# Shaping a nanobody against a peptidase C39-like protein

The target is a bacterial peptidase C39-like domain-containing protein.

Target sequence: MTTQRVPGFKPSISGLHFGNLFPHAPVLRIPLPPFGCLPVGDAAGGLCGGMIFAARDYYEAGLSPPVNTAPPPQGSPLFNYLVRRLFASFNLPDGPIKYFAWMNLPDRDRPGARGVVWRTVRREWPRVRADLEGGKLSPLGLVRVHSANPRQLGKNHQVLAYGYDLEETSGRLTILVYDPNHPDRDDVAITLNLGHRGLQSLPIYSTGAPLRAFFRTRYSRYGPYLTG

Starting nanobody, numbered sequentially along the chain: QVQLQESGGGLVQAGGSLRLSCAVSGSDYIIIMMGWYRQAPGKQREFVASITSSGDTDYRDSVKGRFTISRDNAKNTVYLQMNSLKPEDTAVYYCNALMISLEGDDDYKIYWGQGTQVTVSS

Predicted complex (target, then binder):
């Protein structure tokens, strides 16, 4: 069993203490040069990328997260900070295209084509592992839908990985994540099998939510919002 | 090898119409988005219109209501119907396509056509 934990990070201590519930957020149009903008229909329910980037901002600054247990009101300084961090989490211009491309791929490999399972296990997991072994939190884009409809982009999700357990004999991997949809829970995890002979399983999300694939996103450091 | 070929350009008087076509040929990529850009002499390329494989569209504000993008999935072809043409629409029109990279080294690749000239006389 190989175990890694980012020192001192737990969602119950280091994560935001309110849920990802923002029912009046506007519909976002995400720029996709050279193709104009895509509508991201369900963006109204999602500041998840902003919340994971914010939790990392506080952690890296050596600060406790805000004590708020209810979502900040729209237009408040804390809300505006989360929106700024949400846009950073999109990794523009290429990030939304990556979600859209992965939504259009099959789960498993086909002749001449790599599916999202291979991309997750063989390409993305090593990047996430390198972050965690280096003591760094690792932000993940979660691909949850299989669809050519860009209005489904908002059904994807973002979480922040802070540790992993790997059973070497079985290849069973458990990644511990901070999920803004489940504040203060230290047991949210992604499970997959790396296969000791190259076989890969579909990822399983501990809450039962759909999960097809994940990829590492790029974090950029930002001074956290300070009260008062 | 993927190639995009535009057609349908030409000379037209102001107020007239043209229909551009862009046909995709080559390998078995998955096309998830196609679009049109244009470039007037001495200017940068500018976005005109785009359409996803599911039929969602976007347009430059200055062409909304005059231009309509559509696609024929069976022919791997995208069209741009241009009505009420104005001299400021004069440009080389380029087709582009967003395709999923199947090899897994990259997630996607963007291809551009050679362009077709549209000239609108007053």
């Amino acid at each position: 069993m190989t175990t890694q934990r980012v020192p001192g990070f737990k969602p119950s201590i280091s994560g935001l203490h309110f849920g990802n519930l923002f029912p009046h957020a506007p519909v976002l149009r995400i720029p996709l040069p050279p193709f104009g903008c895509l509508p991201v229909g369900d963006a109204a329910g999602g500041l998840c990328g902003g919340m994971i980037f914010a939790a990392r901002d506080y952690y890296e600054a050596g600060l406790s997260p805000p004590v708020n247990t209810a979502p900040p009101p729209q237009g408040s300084p804390l809300f505006n900070y989360l929106v700024r961090r949400l846009f950073a989490s999109f990794n523009l211009p290429d990030g939304p295209i990556k979600y859209f491309a992965w939504m259009n791929l099959p789960d498993r490999d086909r002749p001449g084509a790599r599916g999202v399972v291979w991309r997750t296990v063989r390409r993305e997991w090593p990047r996430v592992r390198a972050d965690l072994e280096g003591g760094k939190l690792s932000p993940l884009g979660l691909v949850r839908v299989h669809s050519a409809n860009p209005r489904q982009l908002g059904k994807n999700h973002q979480v922040l990985a802070y540790g992993y357990d790997l059973e070497e004999t079985s290849g069973r991997l458990t990644i511990l994540v901070y999920d803004p949809n489940h504040p203060d829970r230290d047991d949210v995890a992604i499970t997959l099998n790396l296969g000791h002979r190259g076989l890969q399983s579909l990822p399983i999300y501990s809450t039962g939510a759909p999960l097809r694939a994940f990829f590492r996103t790029r974090y950029s450091r930002y001074g956290p919002y300070l009260t008062g | 090898q993927v190639q995009l070929q535009e057609s349908g350009g030409g000379l037209v008087q102001a107020g007239g119409s043209l229909r551009l076509s862009c046909a995709v040929s080559g390998s078995d990529y998955i096309i998830i988005m196609m679009g049109w850009y244009r470039q007037a002499p001495g200017k940068q390329r500018e976005f005109v219109a785009s359409i996803t494989s599911s039929g969602d569209t976007d347009y430059r504000d200055s062409v909304k209501g005059r231009f309509t993008i559509s696609r024929d999935n069976a022919k791997n072809t995208v069209y741009l119907q241009m009505n009420s043409l104005k001299p400021e629409d004069t440009a080389v029109y380029y087709c582009n396509a967003l395709m999923i990279s199947l090899e897994g080294d990259d997630d996607y690749k963007i291809y551009w056509g050679q362009g077709t000239q549209v000239t609108v006389s007053s």

Every structure and outcome here is computed, and none has been measured at the bench.

## Around the target's Phe35

Problem: What happens when the binder's Met33 goes to Leu in CDR1, with Ser54 to Gly and Asp58 to Asn in CDR2?

Solution: Predicted affinity falls, so the starting design remains the incumbent, the best so far. Neutral Asn58 keeps a hydrogen bond to the backbone of target Cys37 but gives up the salt bridge to target Arg29. Gly54 loses serine's hydrogen bond to target Ala148, and Leu33 touches target Phe35 but no longer Leu38. Any of these losses could matter.

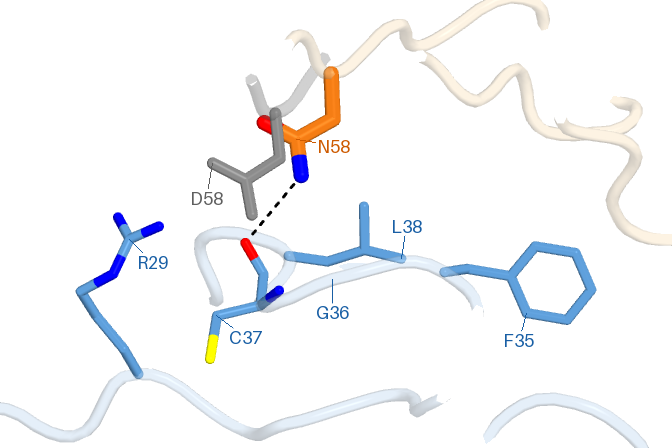
Asp58 to Asn near target Arg29 and Cys37, with the old side chain gray, the new one orange and the target blue. The close-ups each come from a single predicted structure, whose polar contacts are dashed; the text follows the consensus of the predictions, so the two can differ.

Problem: How does CDR3 respond to Asn96 to Ser, Leu102 to Ile and Ile110 to Trp?

Solution: The variant is a much poorer predicted binder. The shorter Ser96 no longer reaches target Phe35, and Trp110, despite its bulk, loses target Pro34. Ile102, branched close to its backbone, gives up the main-chain hydrogen bond with target Arg114.

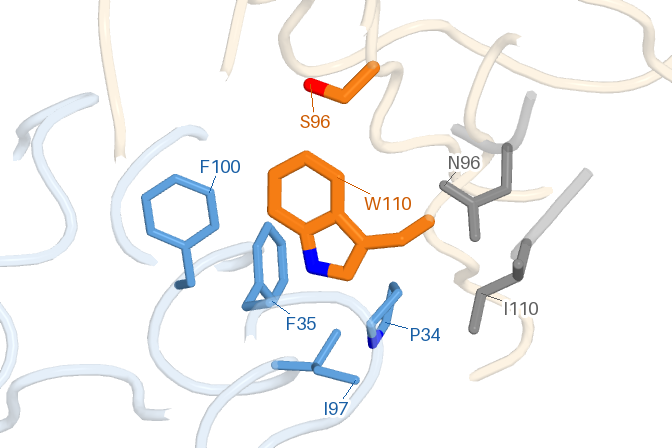
Ile110 to Trp and Asn96 to Ser beside target Pro34 and Phe35.

Problem: What comes of Asp56 to Phe and Asp58 to Phe in CDR2, plus Glu103 to Asp in CDR3?

Solution: Predicted affinity rises, and this variant becomes the incumbent. The aspartates' salt bridges to target Arg151 and Arg29 disappear. Instead, Phe56 lies against target Asn149 and Pro150, and Phe58 against target Phe35 and Pro150, while Asp103 stays peripheral. Covering nonpolar surface may outweigh the lost charge pairs, though no substitution is tested alone.

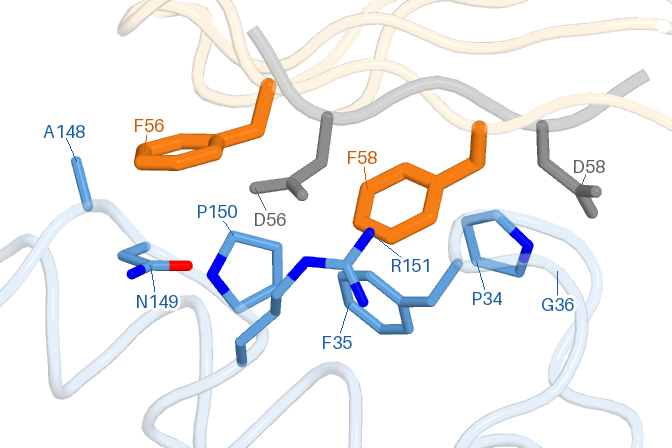
Asp56 to Phe and Asp58 to Phe near target Phe35, Asn149, Pro150 and Arg151.

## The CDR3 loop and the CDR2 patch

Problem: What do Ser101 to Phe and Gly104 to Tyr do in CDR3?

Solution: They are expected to hurt. The original residues hydrogen-bond through their backbones to target Arg119 and Arg123, whereas the new ones only graze those arginines. The binder's Leu102 also loses its bond with target Arg114, suggesting that the rings disturb the loop's shape.

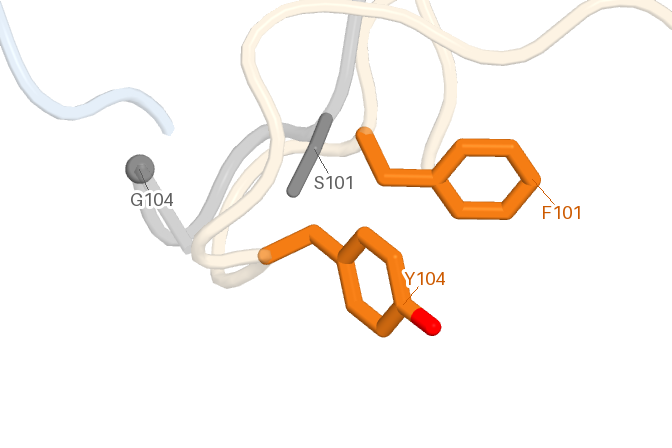
Gly104 to Tyr and Ser101 to Phe, with the old binder overlaid on the new pose and no target residue near enough to draw.

Problem: What about Thr52 to Phe in CDR2 with Leu102 to Tyr in CDR3?

Solution: This pair is predicted to strengthen binding and is carried forward. Thr52 touches target Phe100 and Pro150; Phe52 keeps both and extends to target Pro34 and Phe35, plausibly filling a hydrophobic gap. Tyr102 retains leucine's contacts with target Ala113 and Arg114 and adds target Leu105.

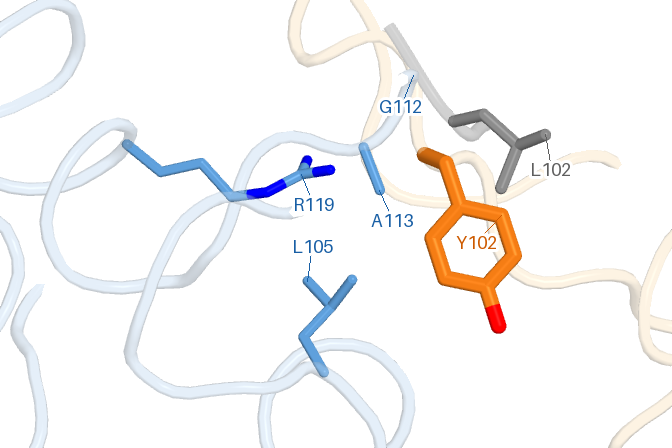
Leu102 to Tyr beside target Leu105, Gly112 and Ala113.

Problem: How does the incumbent take Phe52 to Trp, Ser53 to Ala and, in CDR3, Asp105 to Gly?

Solution: Predicted affinity falls sharply. Trp52 loses target Pro34, as do the binder's Met33 and Ser50, so the larger ring may displace that target loop. Ala53 makes no lasting contact, and a new backbone bond from Gly105 to target Arg123 does not rescue the variant.

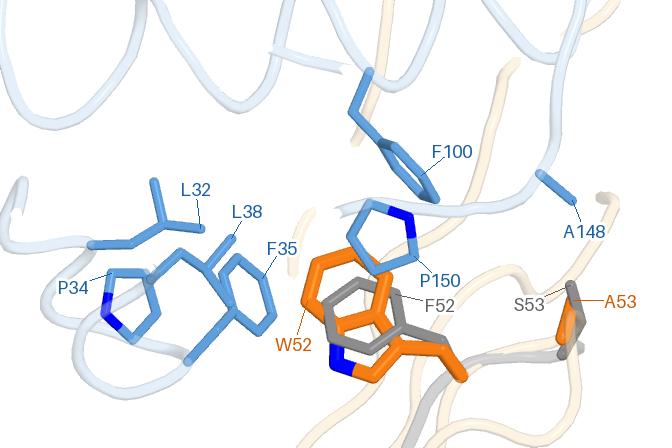
Phe52 to Trp and Ser53 to Ala near target Pro34, Phe35, Phe100 and Ala148.

Problem: What follows from Phe56 to Ser and Phe58 to Ile in CDR2?

Solution: The result is a poorer predicted binder. Ser56 keeps target Pro150 but drops Asn149 and Arg151. Ile58 leaves target Phe35, Gly36 and Pro150 for Cys37 and Leu38. A flat ring may span this surface better than a branched chain.

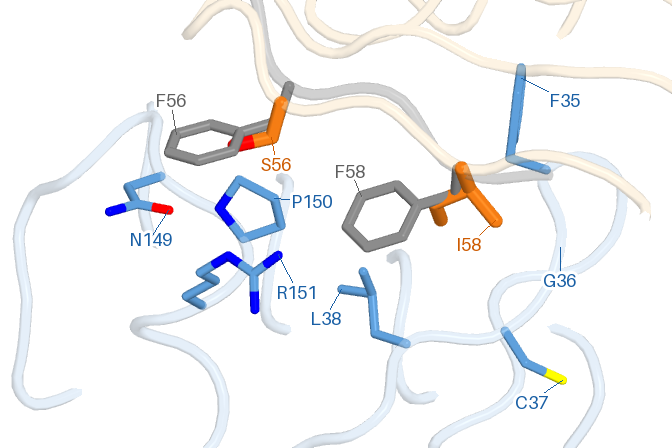
Phe58 to Ile and Phe56 to Ser near target Phe35, Cys37, Leu38 and Pro150.

Problem: Where do Ser54 to Gly, Tyr102 to Phe and Gly104 to Thr lead?

Solution: Together they are predicted to weaken binding. Gly54 again forfeits the hydrogen bond to target Ala148, and Phe102 lacks tyrosine's contacts with target Leu105 and Arg114 in this variant. Thr104 keeps its bond to target Arg123 and adds contact with target Trp118, apparently too little to compensate.

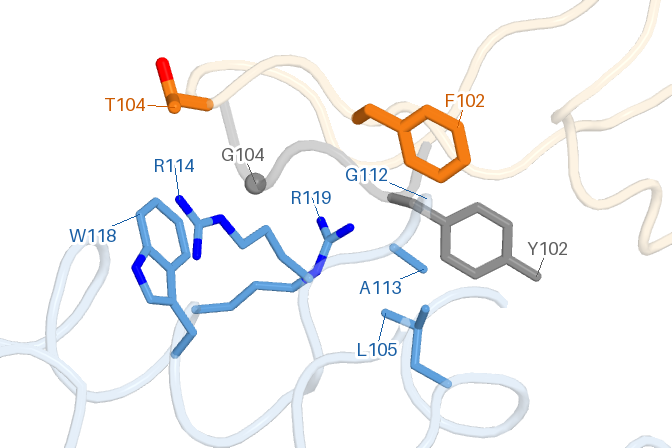
Tyr102 to Phe and Gly104 to Thr near target Leu105, Ala113, Arg114 and Trp118.

Problem: What is the effect of Phe52 to Leu with Tyr102 to Arg?

Solution: Predicted affinity drops steeply, and the binder shifts on the target. Of the hydrophobic cluster that Phe52 touches, Leu52 retains only target Phe100. Arg102 preserves the backbone bond with target Arg114 but stops packing against target Leu105 and Ala113. Both sites thus lose nonpolar contact, a likely cause.

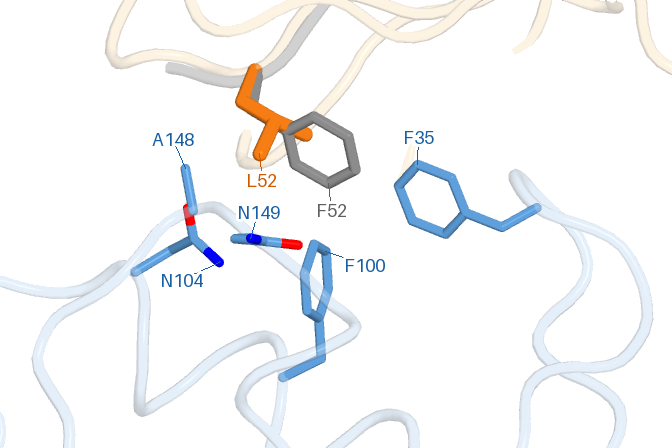
Phe52 to Leu near target Phe35 and Phe100, with the old binder overlaid on the new pose.

## The helix face around the target's Ile97

Problem: What do Ile30 to Arg in CDR1 and Tyr108 to Phe in CDR3 bring?

Solution: Predicted affinity rises, making this the new incumbent. Phe108 keeps tyrosine's contacts with target Ile97, Lys98 and Ala101 and adds target Asp94. Neither residue at binder position 30 touches the target consistently, so the contacts explain little of the gain.

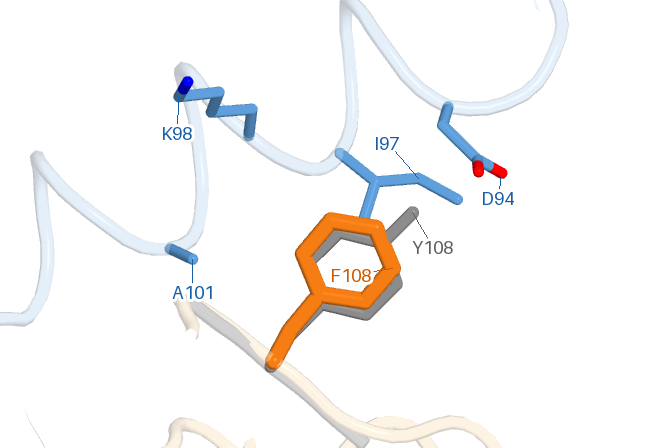
Tyr108 to Phe against target Asp94, Ile97, Lys98 and Ala101.

Problem: What if a hydroxyl moves within CDR3, through Tyr102 to Phe and Phe108 to Tyr?

Solution: Predicted affinity holds about steady, and the incumbent stays. This time Phe102 makes all of tyrosine's contacts, while Tyr108 loses only target Asp94. Either ring seems acceptable at both positions, which cautions against crediting the previous gain to Phe108 alone.

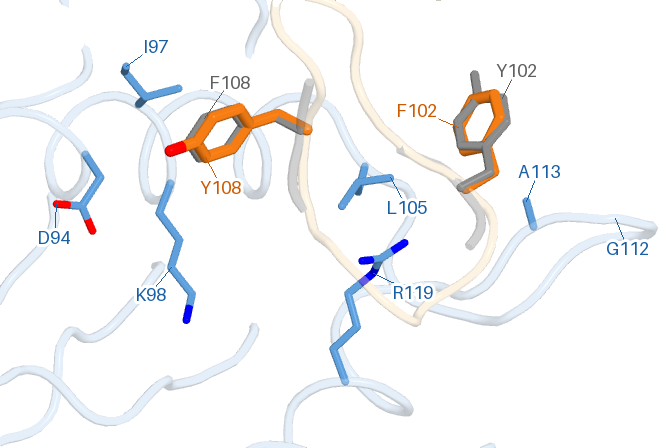
Tyr102 to Phe and Phe108 to Tyr near target Leu105, Ala113, Asp94 and Ile97.

Problem: How does the binder fare with Phe52 to Leu, Leu98 to Glu and Tyr102 to Phe?

Solution: The combination is expected to hurt badly, and no reliable pose emerges from which to read new contacts. In the incumbent, Leu98 of CDR3 rests on target Ile97, an unwelcoming neighbor for a charge. That mismatch and the missing Phe52 ring are both suspects.

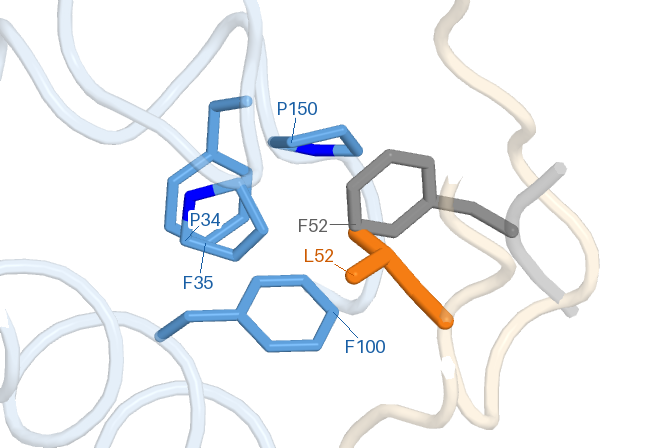
Phe52 to Leu with target Pro34, Phe35, Phe100 and Pro150.

Problem: What changes with Phe56 to Asp and Phe108 to Tyr?

Solution: Predicted binding is essentially unchanged, so neither is kept. Asp56 still touches target Pro150 and trades the ring's other packing for a salt bridge to target Arg151. Tyr108 again loses target Asp94. Binder position 56 appears to accept either chemistry, hinting that Phe58 matters more in the earlier CDR2 gain.

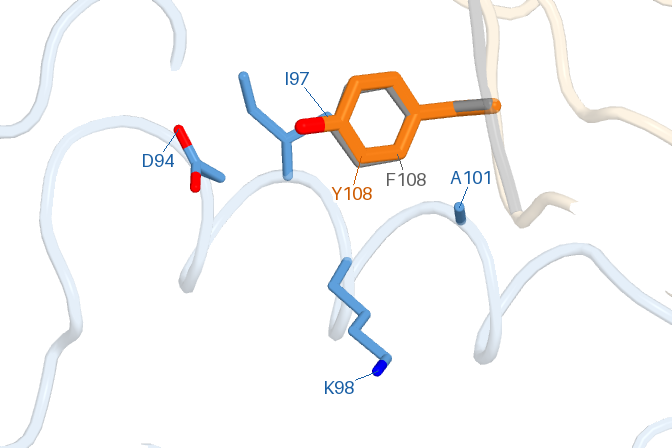
Phe108 to Tyr beside target Asp94, Ile97, Lys98 and Ala101.

## The hydrophobic cluster and its flanks

Problem: What happens when CDR2 takes Ser50 to Tyr and Phe52 to Val?

Solution: This is a far poorer predicted binder. Val52 holds target Phe100 and Pro150 but falls short of Pro34 and Phe35. Tyr50 covers those residues, yet loses serine's hydrogen bond to the backbone of target Pro34. Sharing the contacts between neighbors seems no substitute for one ring spanning the cluster.

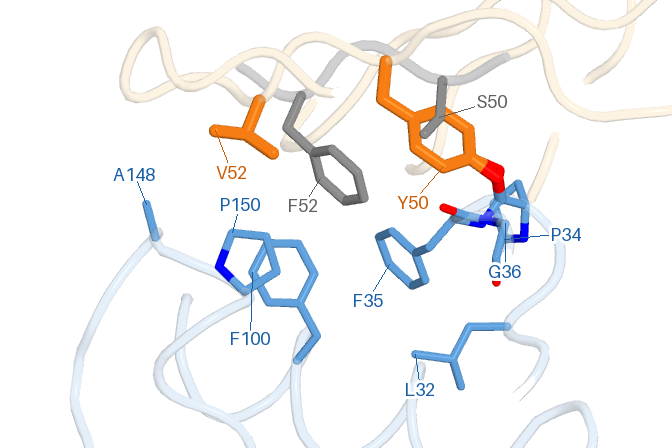
Phe52 to Val and Ser50 to Tyr near target Pro34, Phe35, Phe100 and Pro150.

Problem: What results from Ser53 to Asp, Gly104 to Ser and Phe108 to Leu?

Solution: These substitutions are predicted to weaken binding greatly. Leu108 keeps target Ile97 and Ala101 but loses Asp94 and Lys98. Asp53, like serine, only brushes target Ala148, and Ser104 adds target Trp118 while keeping its bond to target Arg123. The smaller footprint at 108 may contribute, but hardly explains so large a fall.

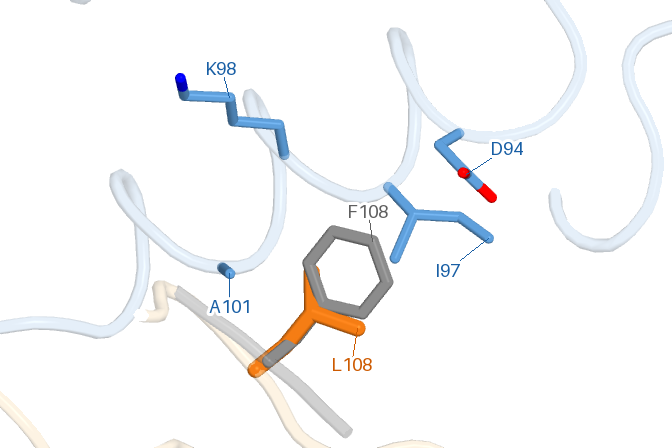
Phe108 to Leu against target Asp94, Ile97, Lys98 and Ala101.

Problem: How do Phe52 to His and Gly104 to Glu play out?

Solution: Predicted affinity falls a long way, and the incumbent stands. His52 keeps target Phe100, touches Ala148 and hydrogen-bonds to target Asn104, but abandons target Pro34, Phe35 and Pro150. Glu104 gains a salt bridge to target Arg114. The new polar contacts apparently cannot replace the hydrophobic packing.

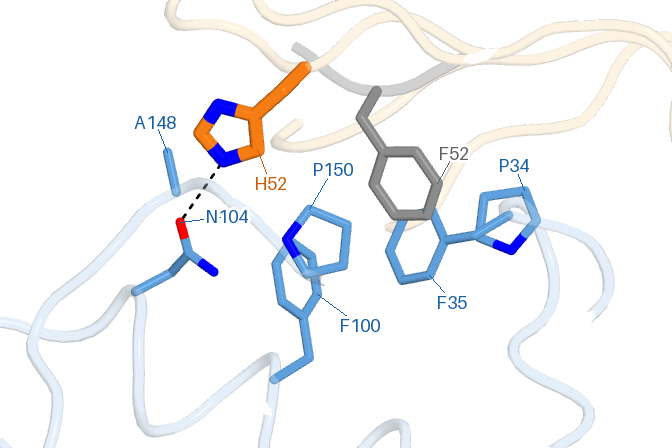
Phe52 to His near target Phe35, Phe100, Asn104 and Ala148.

## What this target wants

The best design overall is a far better predicted binder than the start, with a confidently modelled interface. It carries Ile30 to Arg, Thr52 to Phe, Asp56 to Phe, Asp58 to Phe, Leu102 to Tyr, Glu103 to Asp and Tyr108 to Phe.

Final sequence: QVQLQESGGGLVQAGGSLRLSCAVSGSDYRIIMMGWYRQAPGKQREFVASIFSSGFTFYRDSVKGRFTISRDNAKNTVYLQMNSLKPEDTAVYYCNALMISYDGDDDFKIYWGQGTQVTVSS

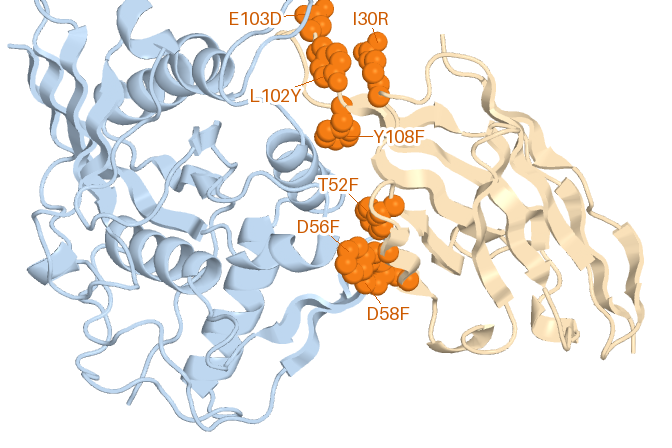
The final complex, with the target pale blue, the binder pale orange and side chains that differ from the start as orange spheres.

The predictions favor Phe at binder position 52, spanning target Pro34, Phe35, Phe100 and Pro150, with Phe58 alongside. Position 56 takes Phe or Asp, while Ser50 and Ser54 supply hydrogen bonds to the target backbone.

In CDR3, they favor Phe or Tyr at both 102 and 108, and a nonpolar Leu98 against target Ile97. Ser101 and Gly104 let the binder's backbone meet target Arg119 and Arg123, and the binder's Asp107, never varied, pairs with those arginines and target Lys98.

The predictions argue against replacing the binder's Phe52 with Trp, Leu, Val or His, against removing the Ser54 hydroxyl, and against adding a side chain at Gly104. Each of these comes bundled with other substitutions, so the evidence is a recurring pattern rather than an isolated effect.